Side-chain preferences of a nanobody interface with a ClpS-domain protein

The target is a protein from Planctomycetota that contains the core domain of the adaptor ClpS. The site spans a strand near the end of its chain, together with neighbouring strand, helix and loop residues. The binder is a 113-residue nanobody, and both chains are numbered sequentially, with no antibody scheme.

Target sequence: MSQTIELPTETPARPSQAMPQWAVRLHNDNKNDMVFVVTALVQLVRLPAKDATERTLEAHNHGSAIIFQTHREHAELIQDQLQSKGLSATIEKN

Starting nanobody: QVQLQESGGGLVQPGGSLRLSCAASGTIDIGSNLGWYRQAPGKERELVASINGKGKTLYAESVEGRFTISRDNVKNTLYLQMNSLKPEDTAMYYCRDNETGSWGQGTQVTVSS

Modelled complex:
Amino acid sequence: MSQTIELPTETPARPSQAMPQWAVRLHNDNKNDMVFVVTALVQLVRLPAKDATERTLEAHNHGSAIIFQTHREHAELIQDQLQSKGLSATIEKN
Amino acid sequence: QVQLQESGGGLVQPGGSLRLSCAASGTIDIGSNLGWYRQAPGKERELVASINGKGKTLYAESVEGRFTISRDNVKNTLYLQMNSLKPEDTAMYYCRDNETGSWGQGTQVTVSS
């Protein structure tokens, strides 16, 4: 779960994680029931069911939730797949 | 560094129209993943519309069919055409560049008779 791999003490010339992380954000909507949304996150994003449920509830309660983080091209694919199922998804660079 | 500036807000009667603009200052371009958001008093900021780098648009259910997001790459400007405005559209409207996380300062839209 927790990864503490990126906390250098000063100015180390670390091999850079040069590729920026992109986040996929799911926005709450009134069109789809929560079971449908959870199912889509499990099937398309491959989230564990518990995580998919938590992210769906977060979007419902707070308007949106970040559901996955990856590289740009993969985030764009996930966005396209979610939108094809009628879900409201955007992507943003972290 | 990019600073975003919204314009085009104002007071309008129900059923009226406004066109919001968002332009970048400083460097050359607004990004390719852009959105309009709004916040009414006492409510959380919500997505209104977005457009991605491939031109695919997404609209909040409450505005679909009435609002149109578009981008003019020559003018480096993001637009939101708002038609058939309702009192519930009253809010501060913000543009966001989702590639930088930059927000504009906002432009007020007030729909009242």

Initially, the binder's three variable loops, CDR1 to CDR3, meet the target's Ser88–Lys93 segment and its Trp22, Arg72 and Gln83. From the binder's framework, Glu44 rests against target His62, Leu47 against target His27, and Glu61 against target Asn30 and Lys31. All structures and outcomes here are computed by a predictive model, not measured in an assay. Each mutant is built from the best design so far, the incumbent, and compared with it.

1. Ser50→Arg changes a CDR2 residue that grazes target Thr90, and Asn98→Leu a CDR3 residue that lies against target Glu92 and shares a backbone hydrogen bond with target Lys93. When these mutations enter the binder, predicted affinity falls sharply. No reliable binding arrangement emerges, so contacts cannot show which is responsible.

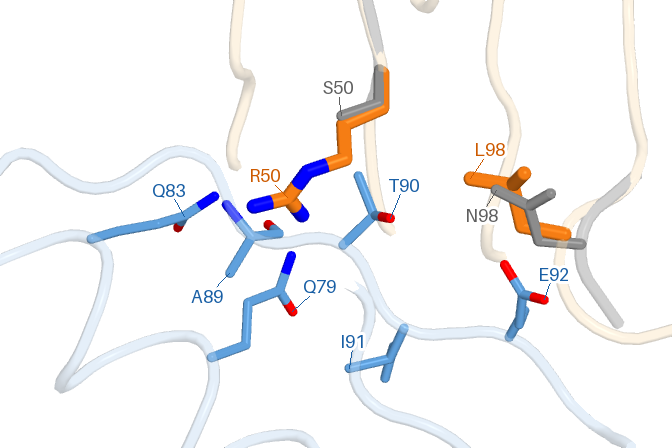
Ser50→Arg and Asn98→Leu overlaid on the incumbent's pose near target Thr90 and Glu92, with old side chains gray, new ones orange and target residues blue. Each close-up shows one of several predicted models, with close polar atoms joined by dashes; a bond that most other predictions lack is treated as absent in the text.

2. Asn33→Gln in CDR1 and Lys56→Arg in CDR2 replace residues that touch target Ile91 and Gln83, respectively. With them, the binder is predicted to bind more avidly, and this mutant becomes the incumbent. Gln33 hydrogen-bonds to target Gln79 and the Ile91 backbone, while Arg56 adds a salt bridge to target Asp80. Elsewhere, binder Asn98 gains a bond to the target's Ile91 backbone, and the backbone of binder Gly31 takes over from Ser32 in bonding to target Arg72. The longer amide and broader guanidinium group probably reach polar partners more easily, though their contributions cannot be separated.

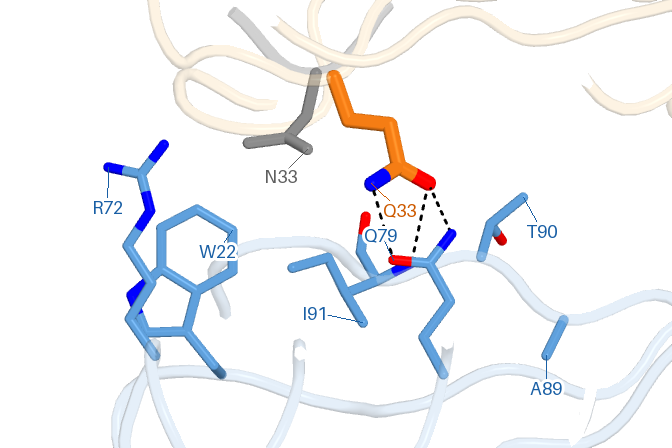
Asn33→Gln beside target Gln79, Thr90 and Ile91.

3. Gly31→Leu alters the residue whose backbone bonds to target Arg72, and Glu99→Asn a CDR3 residue that salt-bridges to the same arginine and leans on target Trp22. Computed binding strength is lower than for the incumbent. Leu31 keeps the backbone bond and Asn99 the tryptophan contact, but the salt bridge disappears, which is a plausible cause.

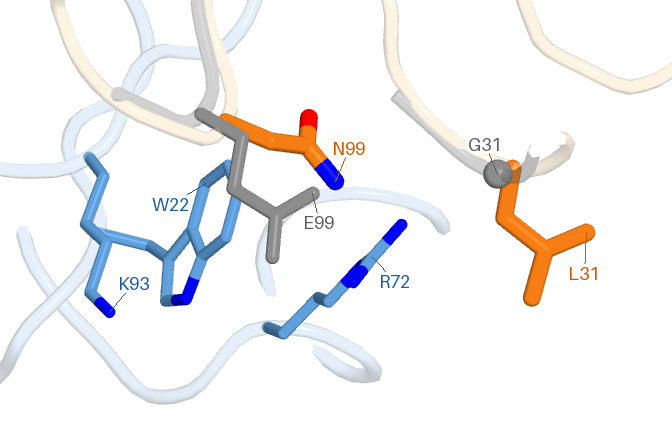
Gly31→Leu and Glu99→Asn with target Trp22, Arg72 and Lys93.

4. Ser50→Thr adds a methyl group at the edge of target Thr90, while Asn98→Thr replaces a residue engaging target Ile91, Glu92 and Lys93. Once both threonines are in place, modelled affinity drops steeply. The complex has no dependable geometry, leaving the cost of these modest substitutions unexplained.

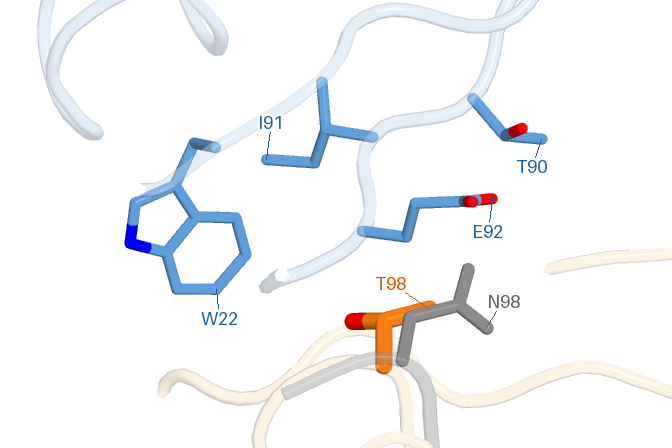
Asn98→Thr near target Thr90, Ile91 and Glu92.

5. Ile30→Ser affects a CDR1 residue with no lasting target contact, and Gln33→Glu puts a charge on the side chain bonded to target Gln79 and the Ile91 backbone. With this pair, the binder is expected to bind more tightly, and both mutations are carried forward. Glu33 retains both hydrogen bonds and now lies against target Thr90, while Ser30 remains unengaged. A carboxylate may accept these bonds better than an amide, although serine could also help through the loop's conformation.

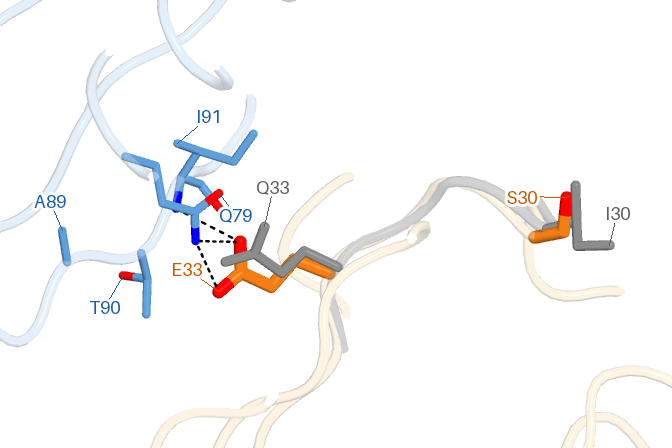
Gln33→Glu and Ile30→Ser with target Gln79, Thr90 and Ile91.

6. Asn52→His changes a CDR2 residue that skims target Gln79 and Asp80, and Arg56→Tyr one that salt-bridges to target Asp80 and hydrogen-bonds to target Gln83. Predicted binding is far weaker than for the incumbent. The binder cannot be placed with confidence. Tyrosine's inability to supply a positive charge opposite the aspartate may contribute.

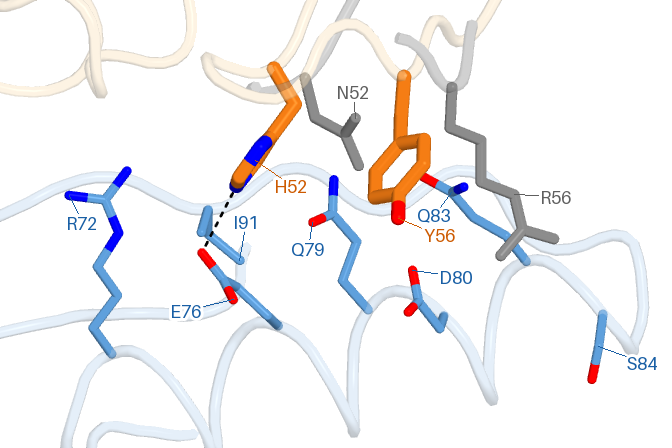
Asn52→His and Arg56→Tyr near target Gln79, Asp80 and Gln83.

7. Asn98→Thr and Glu99→Phe alter adjacent residues, the first running along target Ile91 to Lys93 and the second meeting target Trp22 and Arg72. When they are introduced, computed affinity falls. Thr98 reproduces the asparagine's contacts, whereas Phe99 touches both partners without a salt bridge. As in mutant 3, the missing charge is the likelier explanation.

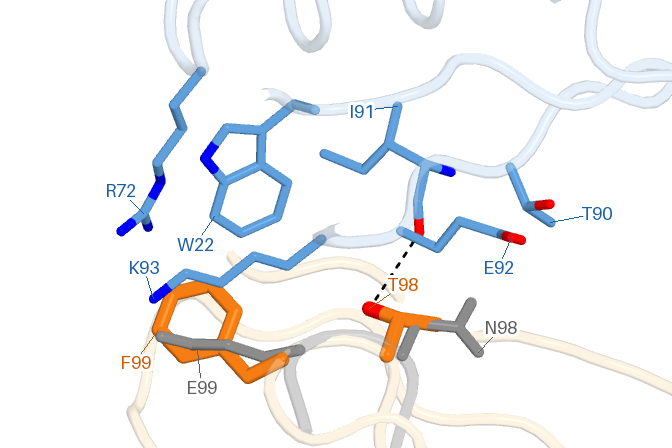
Asn98→Thr and Glu99→Phe among target Trp22, Arg72 and Ile91 to Lys93.

8. Gly31→Asp places an acid where the binder's backbone bonds to target Arg72, and Asn98→Tyr puts a ring where asparagine bonds to the target's Ile91 backbone. So altered, the binder is predicted to bind much less avidly. No trustworthy pose results. Tyrosine may be too bulky beside the target strand, but the aspartate could equally be involved.

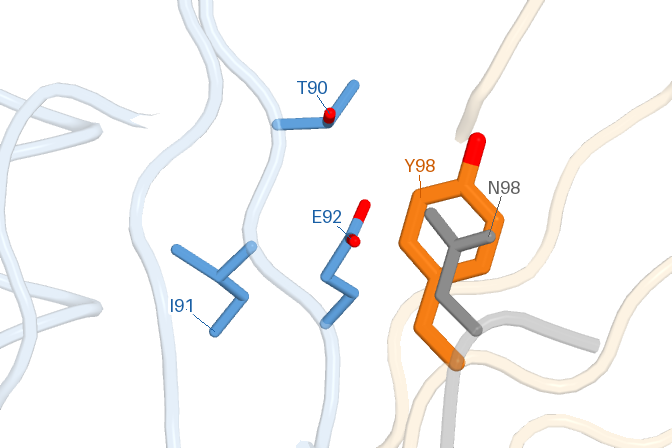
Asn98→Tyr beside target Thr90, Ile91 and Glu92.

9. Asp29→Gln replaces a CDR1 residue in marginal contact with target Arg72, and Glu33→Ile one that touches target Thr90 and bonds to target Gln79 and Ile91. Modelled binding strength is below the incumbent's. Gln29 finds no steady partner, Ile33 settles against target Trp22 and Ile91, and binder Arg96 gains contact with target Glu92. The hydrophobic packing apparently fails to repay the hydrogen bonds lost at position 33.

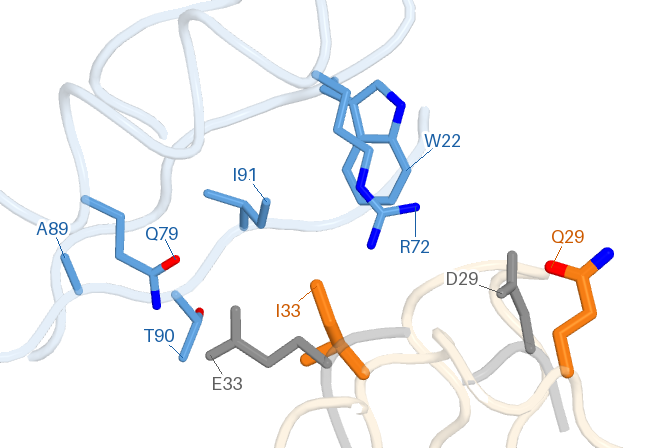
Glu33→Ile and Asp29→Gln with target Trp22, Arg72, Gln79 and Ile91.

10. Lys54→Tyr changes a CDR2 residue that brushes target Asp80, and Asn98→Asp the residue bonded to the target's Ile91 and Lys93 backbones and touching its Glu92. When the binder takes both, predicted affinity declines greatly. No well-defined complex is available to inspect. Aspartate lacks the amide's hydrogen-bond donor and might repel target Glu92, though the tyrosine's share is unknown.

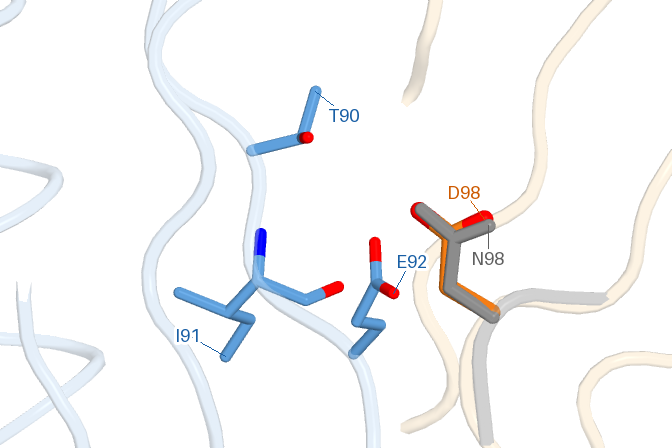
Asn98→Asp overlaid on the incumbent's pose near target Thr90, Ile91 and Glu92.

11. Glu33→Arg reverses the charge facing target Gln79, Thr90 and Ile91, while Glu99→Asp shortens the acid paired with target Arg72. With these mutations, the binder is expected to hold the target far more weakly. Its placement is uncertain. Arginine, a long hydrogen-bond donor, plausibly suits poorly a position where glutamate serves as an acceptor.

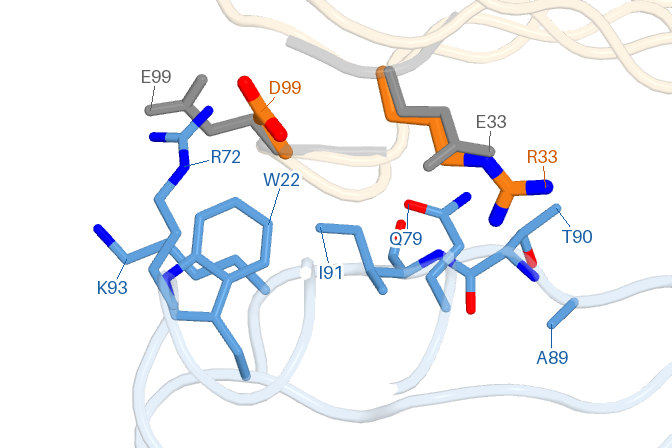
Glu33→Arg and Glu99→Asp overlaid on the incumbent's pose near target Trp22, Arg72, Gln79 and Ile91.

12. Gly31→Ala adds a methyl group beside the backbone bond to target Arg72, and Glu33→Arg again replaces the partner of target Gln79 and Ile91. Computed binding strength lies far below the incumbent's. There is again no reliable pose. Arg33 is common to this mutant and the previous one, which strengthens the suspicion against it without isolating its effect.

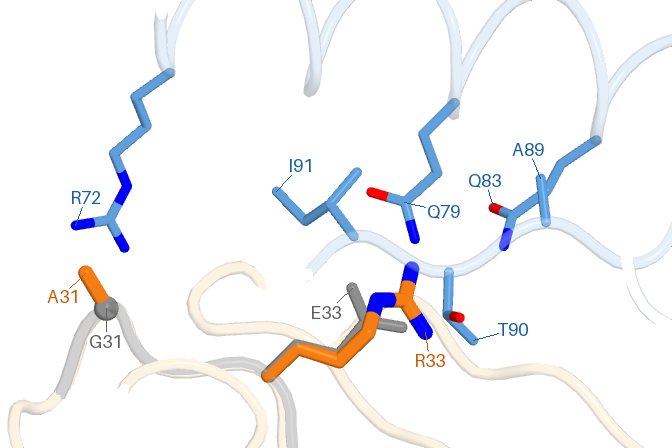
Glu33→Arg and Gly31→Ala superposed on the incumbent's pose with target Arg72, Gln79 and Ile91.

13. Glu33→Ile makes the partner of target Gln79 and Ile91 nonpolar, while Leu58→Asn makes a CDR2 residue resting on target Ser88 polar. When the two are combined, modelled affinity falls sharply. The model settles on no convincing arrangement. Since Ile33 accompanies a smaller loss in mutant 9, removing the leucine's packing may add to the damage.

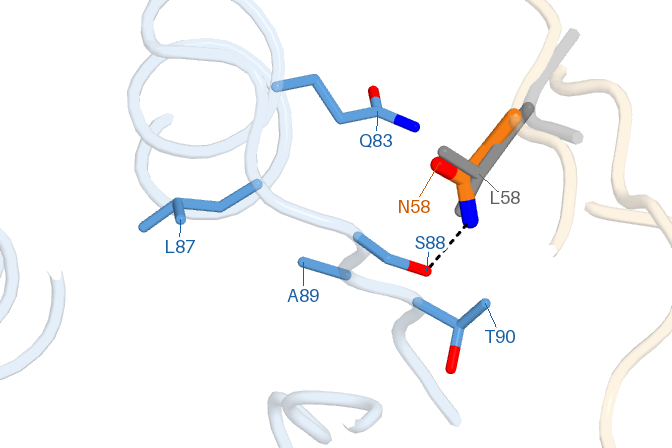
Leu58→Asn near target Leu87, Ser88 and Ala89.

14. Asp29→Glu lengthens a side chain that only grazes target Arg72, and Gly31→Arg adds a large basic group where the backbone bonds to that residue. With both, the binder is predicted to bind more avidly, and this mutant becomes the incumbent. Glu29 has no persistent contact, while Arg31 keeps the backbone bond and lies against target Arg72. The added packing may outweigh the repulsion between like charges, although an indirect contribution from Glu29 remains possible.

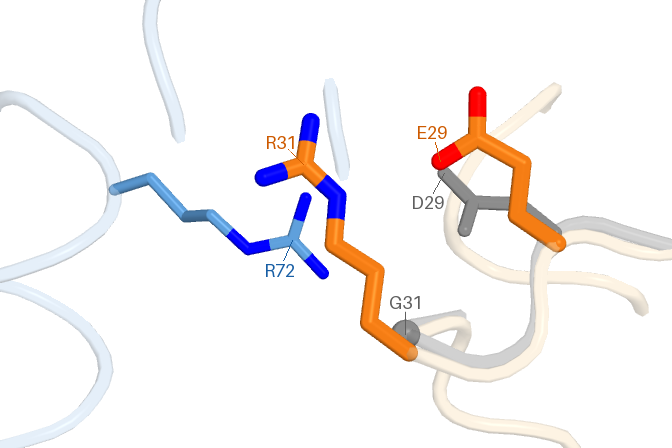
Gly31→Arg and Asp29→Glu beside target Arg72.

15. Arg56→Tyr and Glu99→Gln neutralize the residues that salt-bridge to target Asp80 and Arg72, respectively. Predicted binding strength is much lower than for the incumbent. The binder adopts a different pose, with Tyr56 against target Val35 and Gln99 lacking a stable partner. This suggests that the charge pairs help to fix the incumbent's orientation.

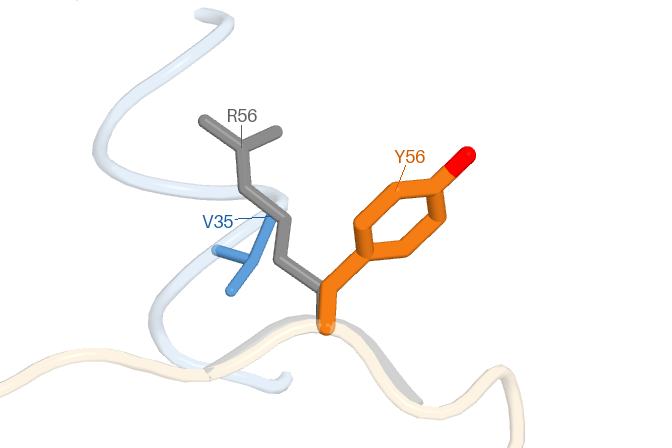
Arg56→Tyr near target Val35, with the incumbent overlaid on the mutant's pose.

16. Arg31→Glu reverses the charge lying against target Arg72, and Ser50→Tyr enlarges a residue that scarcely reaches target Thr90. When these enter the binder, computed affinity roughly holds, and the incumbent stays. The pose changes, however: Glu31 has no steady contact, while Tyr50 hydrogen-bonds to the target's Asp33 and Met34 backbone and touches its Met34 and Val35. These contacts may compensate for those given up, so the result says little about either mutation in the incumbent's pose.

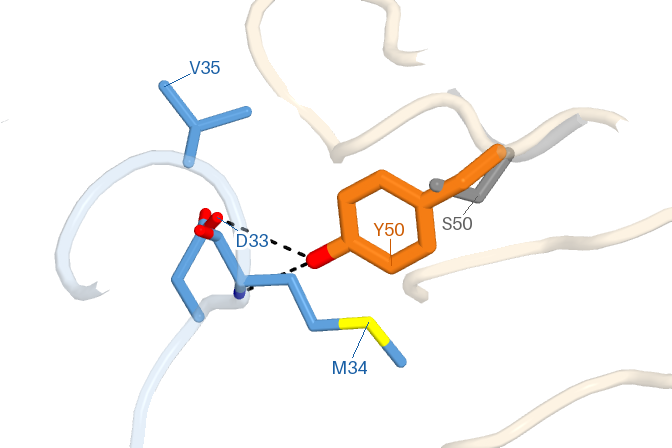
Ser50→Tyr with target Asp33, Met34 and Val35, the incumbent being overlaid on the mutant's pose.

17. Arg96→Tyr replaces a CDR3 residue now only lightly touching target Glu92, and Glu99→Asp shortens the partner of target Trp22 and Arg72. With this pair, the binder is expected to bind far less tightly. Yet Tyr96 still brushes the glutamate, Asp99 preserves both packing and salt bridge, and binder Arg31 gains a salt bridge to target Glu76. The contacts do not explain the loss.

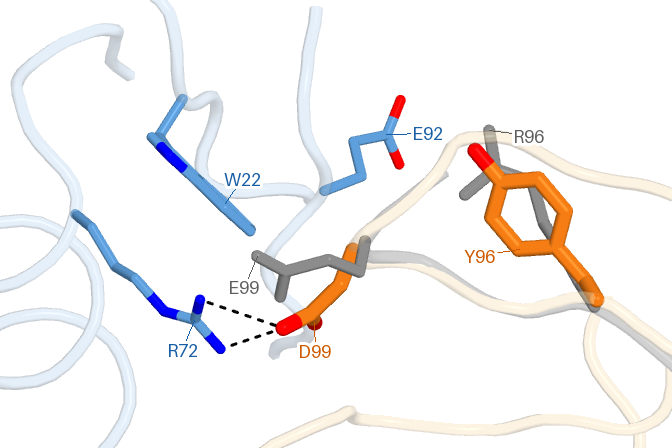
Glu99→Asp and Arg96→Tyr with target Trp22, Arg72 and Glu92.

The best design overall is mutant 14, which differs from the start by Asp29→Glu, Ile30→Ser, Gly31→Arg, Asn33→Glu and Lys56→Arg. Its interface is confidently modelled, and its predicted binding is far stronger than that of the starting nanobody.

Final nanobody: QVQLQESGGGLVQPGGSLRLSCAASGTIESRSELGWYRQAPGKERELVASINGKGRTLYAESVEGRFTISRDNVKNTLYLQMNSLKPEDTAMYYCRDNETGSWGQGTQVTVSS

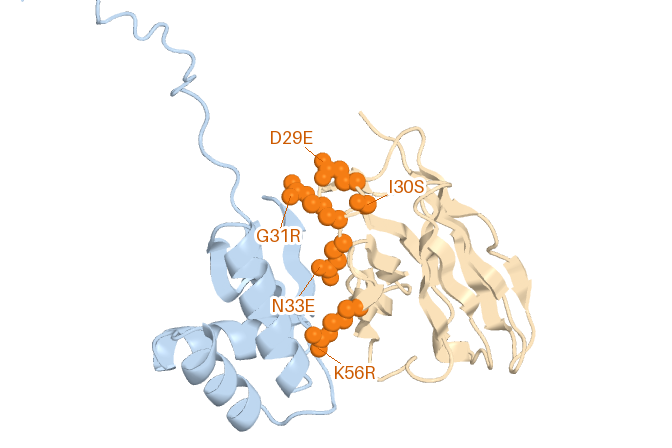
The final complex, with the target pale blue, the binder pale orange and side chains that differ from the start as orange spheres.

Because every mutant carries two mutations, preferences at single positions remain inferences. The predictions favor a largely polar interface carried by binder positions 33, 56, 98 and 99. Position 33 suits a hydrogen-bond acceptor, glutamate or glutamine, long enough to reach target Gln79. Position 56 suits arginine, opposite target Asp80 and Gln83. Asparagine at 98 follows the target backbone from Ile91 to Lys93, and glutamate at 99 pairs with target Arg72 beside Trp22. Binder Arg31 can add packing against target Arg72 despite its charge, while binder Leu58 and the unvaried framework residues Glu44, Leu47 and Glu61 complete the surface.

The predictions disfavor isoleucine or arginine at binder position 33 and tyrosine at 56, and possibly a polar replacement for Leu58. Every mutant that replaces Asn98 or Glu99 also fares worse, even where the substitute makes the same contacts, so both are best retained.